# Tuning a nanobody against a CsgH-like protein

The starting design is a nanobody that sits with its three CDR loops against the strands and neighbouring loops of its target, a CsgH-like domain-containing protein from an unclassified Methylobacterium.

Target sequence: MPTIDLPAAGPATCIVVESRSLDGARIAVRITTSEALSGRYSLQVRKSDAAGSAVMEQAGGFATGAGETRGFGQVLVSVAPAGELVLDARIAFNGTTVRCGHQRTDSL

Starting nanobody: EVQLVESGGGVVQPGGSLRLSCVASRITSLSVIMAWYRQTPGNQRDWLATIIGRSHTLYADSVKGRFTVSRDNAKNTVYLQMNSLRPEDTALYYCRDELNDYWGQGTLVTVSS

All structures and changes in binding described here are computed predictions, not laboratory measurements. Numbering runs sequentially along each chain and follows no antibody scheme.

In CDR1, V32 and I33 rest on target I15, while L30 and V32 make backbone hydrogen bonds to target Q103. CDR2 touches target A9, T13, T32 and S34, and framework W47 meets target G67. CDR3 gathers around target R30, which forms a salt bridge with binder D101.

## H56Y+E98Q

In CDR2, H56 touches only target A9. In CDR3, E98 lies against target T69 and makes a backbone hydrogen bond to R30. With both mutations, predicted binding is greatly improved, and this variant becomes the current lead.

The pose shifts. Y56 lies along target L6 to G10 and T13, hydrogen bonding to the backbone of G10 and A12. Q98 hydrogen bonds to target T69 and the G67 backbone, while CDR1 gives up its bonds to target Q103. Both new side chains plausibly help by pairing with backbone groups, but this variant cannot apportion the credit.

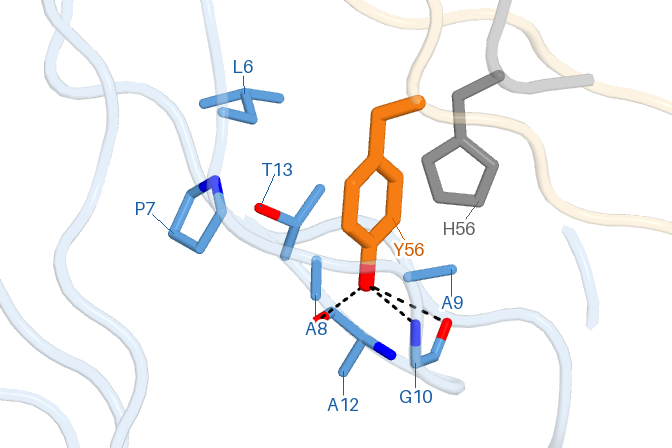
H56Y beside target L6 to G10, A12 and T13, with the old side chain gray, the new one orange and target residues blue. Here and below, any dashes link polar atoms that lie close in one sampled model; the description keeps to bonds found in a majority of the models.

## Y56F+L99H

This pair removes the hydroxyl of Y56, which bonds to target G10 and A12, and puts a polar ring in place of CDR3's L99, which touches target R30. The variant ranks far worse, and no reliable pose emerges. Lost hydrogen bonds, lost hydrophobic packing or both could be responsible.

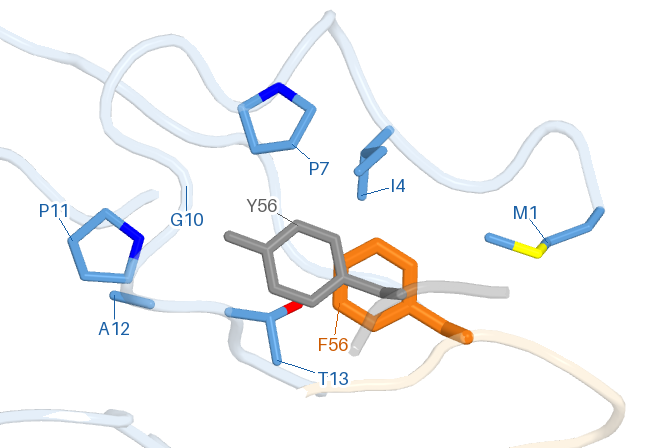
Y56F with target P7 and G10 to T13.

## L99F

Binder L99, in contact with target R30 alone, now becomes phenylalanine. The modelled interface improves, and L99F joins the current lead. F99 keeps the packing and backbone hydrogen bond with target R30 and also reaches V17 and T105. The larger nonpolar ring probably covers strand surface that leucine leaves open.

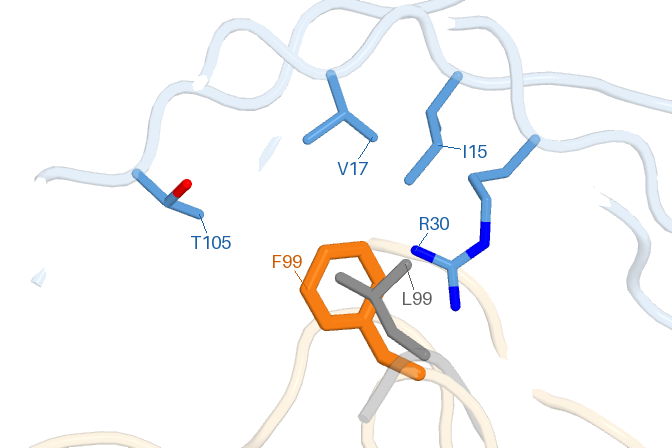
L99F with target I15, V17, R30 and T105.

## G53I+Y56T

In CDR2, G53 only grazes target T3 and I4, while Y56 contacts target L6, A9 and T13 and bonds to G10 and A12. Predicted affinity is much lower with the pair.

I53 meets target I15, but T56 retains only T13, and the binder loses packing on target M1, I4 and L6. Bulk at 53 may displace this N-terminal stretch, and threonine looks too short to stand in for tyrosine.

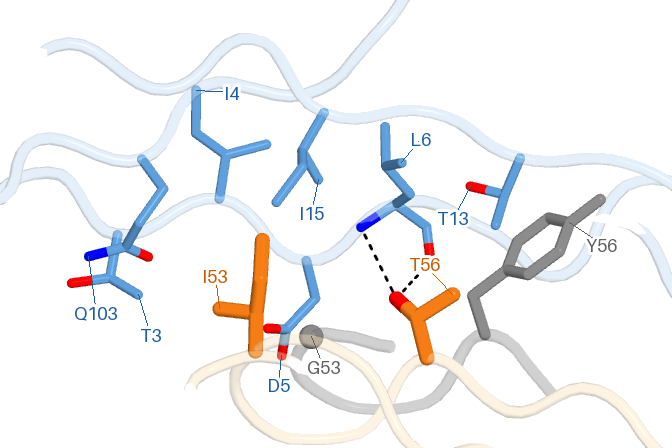
G53I+Y56T with target T3 to L6, T13 and I15.

## R54N

CDR2's R54 touches target T3, pairs backbone to backbone with I4 and forms a salt bridge with D5. Asparagine comes out behind in the prediction. N54 holds no stable contact, and framework N73 loses its hydrogen bond to target T3. Arginine's length and charge probably help tether the target's N-terminus.

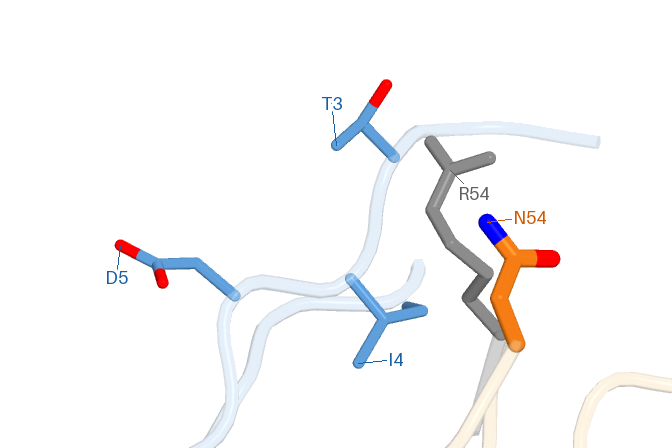
R54N with target T3, I4 and D5.

## T50Q

T50 in CDR2 just brushes target T32. With glutamine there, the modelled interface deteriorates sharply, and the binder's placement becomes uncertain. No contacts explain this, though there may be little room for a longer side chain.

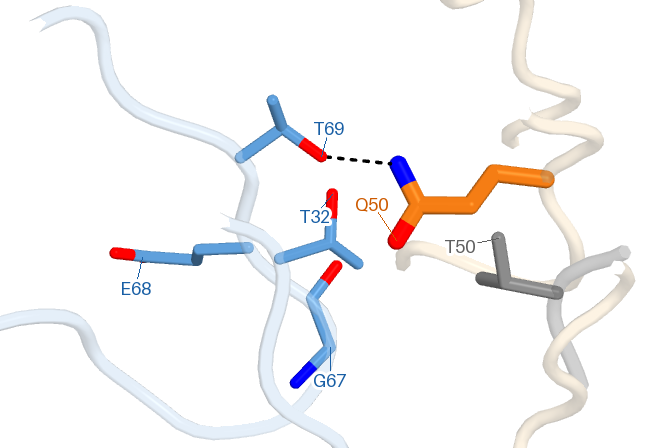
T50Q with target T32 and G67 to T69.

## V32M+T50R

CDR1's V32 nestles among target I4, I15 and Q103, and binder T50 skims target T32. Lengthening both gives a variant that ranks far worse and has no dependable pose. Crowding at 50 would fit the glutamine result, but methionine could also be at fault.

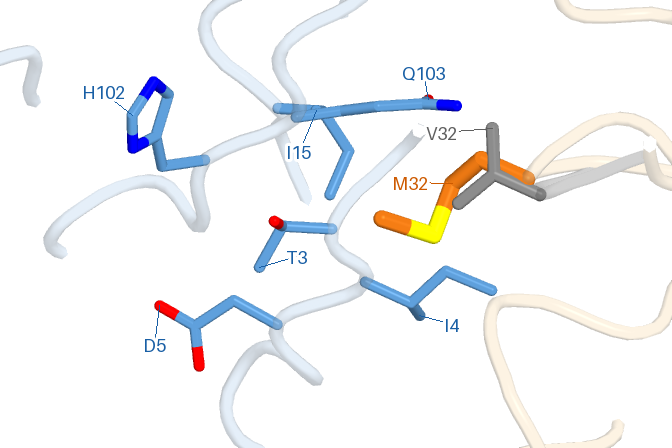
V32M with target I4, I15, Q103 and their neighbours.

## F99Y

This mutation adds a hydroxyl to the binder ring that covers target V17, R30 and T105. Predicted binding is reduced. Y99 keeps its interactions with target V17 and R30 but loses T105, suggesting that a polar tip suits this patch less well.

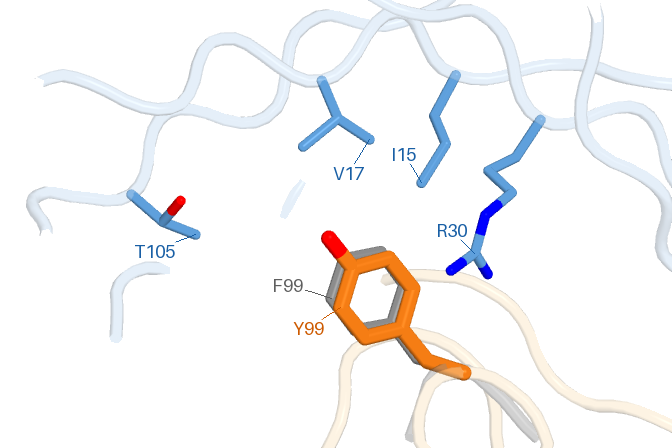
F99Y with target I15, V17, R30 and T105.

## L58Y

CDR2's L58 fits against target P11, T32, T33 and S34. The tyrosine variant falls far behind in the prediction and cannot be placed with confidence. Its long, rigid ring may not fit the space that leucine occupies.

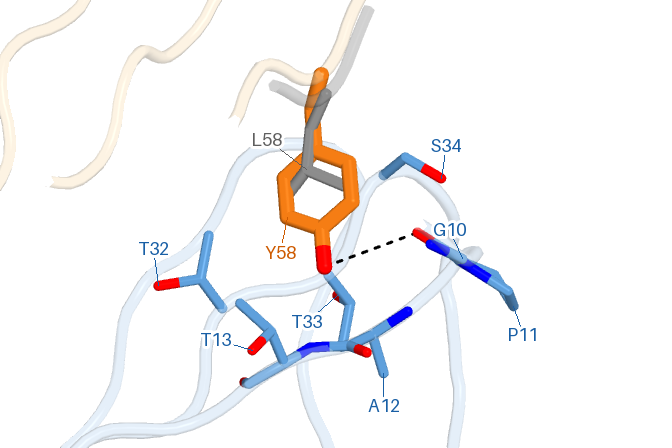
L58Y with target G10 to T13 and T32 to S34.

## I33D

I33 in CDR1 makes a hydrophobic contact with target I15. With aspartate, predicted affinity is much lower, and no trustworthy pose is found. A likely cost is burying a charge against a nonpolar side chain.

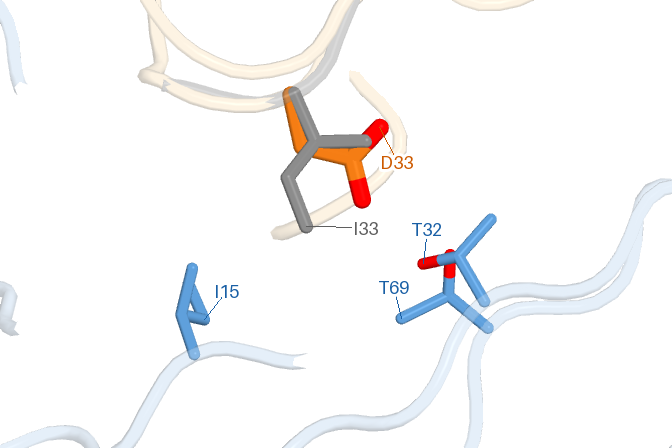
I33D laid onto the current lead's pose, with target I15, T32 and T69.

## Q98E

This mutation restores the original glutamate where binder Q98 bonds to target T69 and the G67 backbone. The variant ranks far worse, leaving the pose unresolved. Because the reversal comes alone, it shows that glutamine matters to the current lead. Its amide can donate a hydrogen bond to a backbone carbonyl, which a carboxylate cannot, and that probably accounts for the difference.

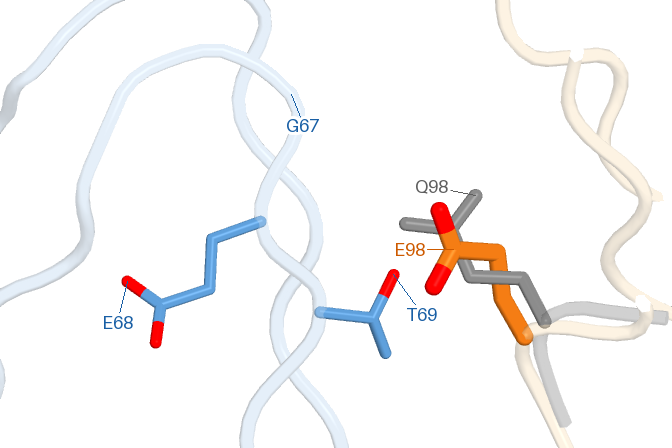
Q98E with target G67, E68 and T69.

## Y56N

Asparagine replaces binder Y56, which spans target L6, A9 and T13 and bonds to G10 and A12. Predicted binding is greatly reduced.

N56 touches only target P7. Binder I52 picks up target T13, but packing on target M1, I4 and L6 disappears. As with threonine, a small polar side chain seems unable to fill this loop or reach its backbone.

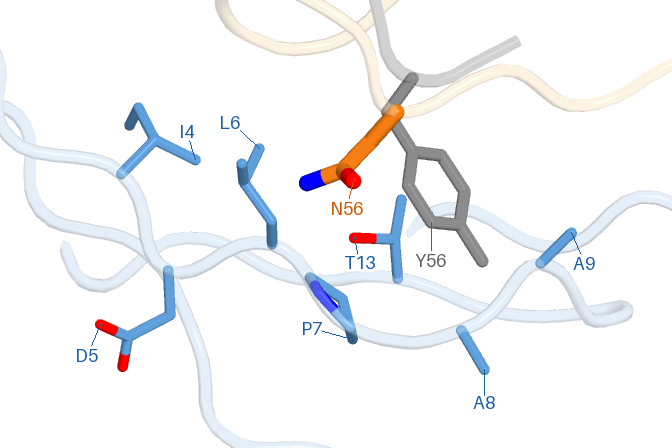
Y56N with target I4 to A9 and T13.

## L58N+Q98S

Binder L58, against target P11 and T32 to S34, turns polar, while binder Q98, bonded to target G67 and T69, is shortened. The pair comes out far behind in the prediction, without a credible pose. Either weaker packing at 58 or insufficient reach at 98 could explain it.

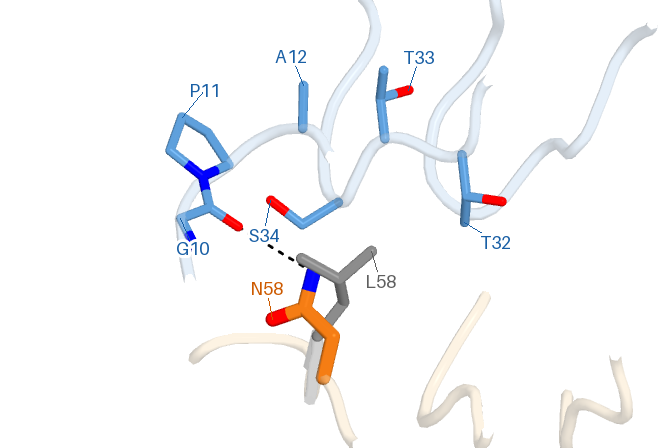
L58N with target G10 to A12 and T32 to S34.

## I33Y+R54Y

Tyrosines replace binder I33, which rests on target I15, and binder R54, which holds target T3 to D5. The modelled interface deteriorates severely, and the arrangement of the chains is uncertain. Tyrosine cannot supply the salt bridge and may be too bulky at 33, but these effects cannot be separated.

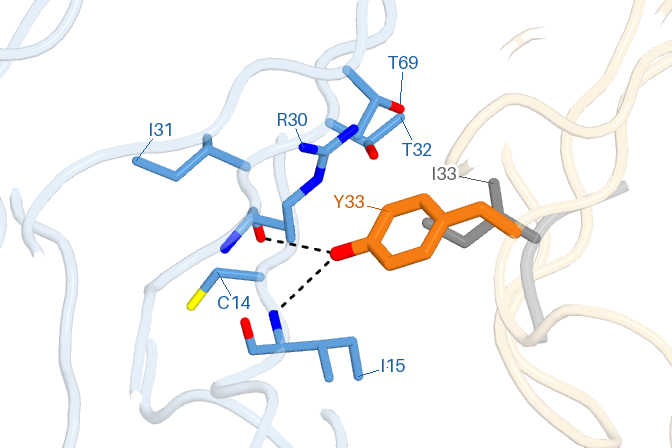
I33Y with target I15, R30, T32 and nearby residues.

## G53L

Binder G53, lightly touching target T3 and I4, now changes on its own. Leucine ranks far worse.

L53 contacts target I15 and G101, and binder I52 gains target T13. However, binder S29, V32 and W47 lose target M1, I4 and A66, respectively. The resemblance to G53I+Y56T suggests that a bulky side chain here competes with the target's N-terminus for space.

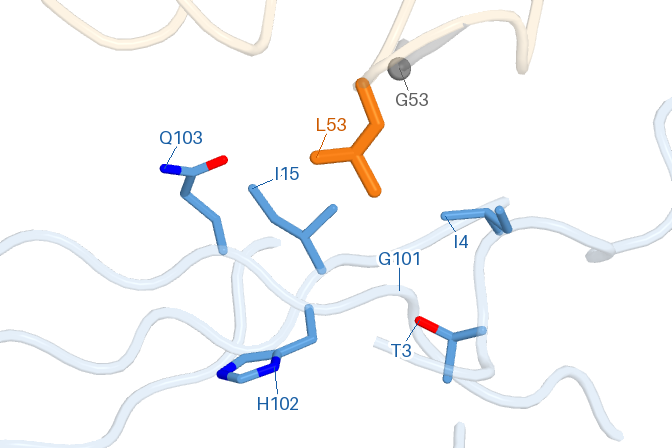
G53L with target T3, I4, I15 and G101 to Q103.

## L58S

Serine trims back binder L58 where it meets target P11 and T32 to S34. Predicted affinity is much lower, with no well-defined pose. Together with the tyrosine and asparagine variants, this points to a preference for a medium-sized nonpolar side chain.

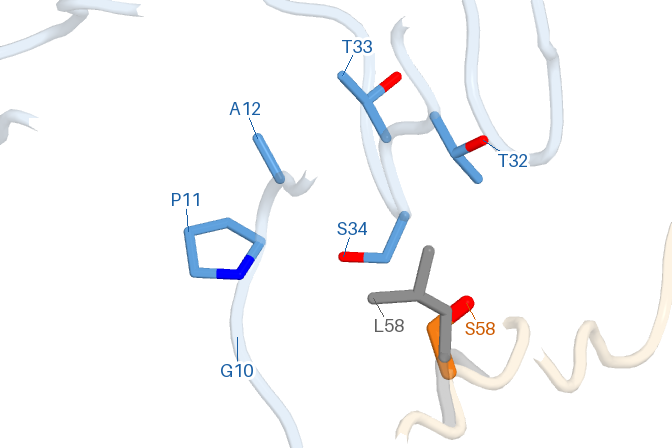
L58S with target G10 to A12 and T32 to S34.

## The final design and what the target wants

The best design is H56Y+E98Q+L99F, which ranks far better than the start and has a confidently predicted interface.

Final sequence: EVQLVESGGGVVQPGGSLRLSCVASRITSLSVIMAWYRQTPGNQRDWLATIIGRSYTLYADSVKGRFTVSRDNAKNTVYLQMNSLRPEDTALYYCRDQFNDYWGQGTLVTVSS

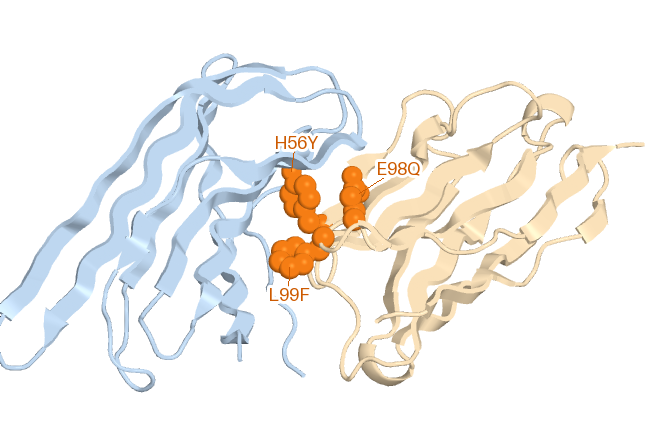
The whole final complex, with the target pale blue, the binder pale orange and the side chains of H56Y+E98Q+L99F as orange spheres.

The predictions favor side chains that reach the backbone of the target's loops: tyrosine at binder position 56 for target G10 and A12, and glutamine at 98 for target G67 and the adjoining T69. They also favor phenylalanine at 99 over target V17, R30 and T105, and arginine at 54 opposite target D5.

Aliphatic packing supports these anchors, with binder L58 beside target P11 and binder V32 and I33 on target I15, although V32 is never changed alone. Binder positions 50 and 53 fare best as threonine and glycine, so sparse contact need not mean spare room. The changes to avoid are bulk at those positions, negative charge at 33 or 98, short side chains at 54 or 56, a small polar residue or tyrosine at 58, and a hydroxyl on the ring at 99.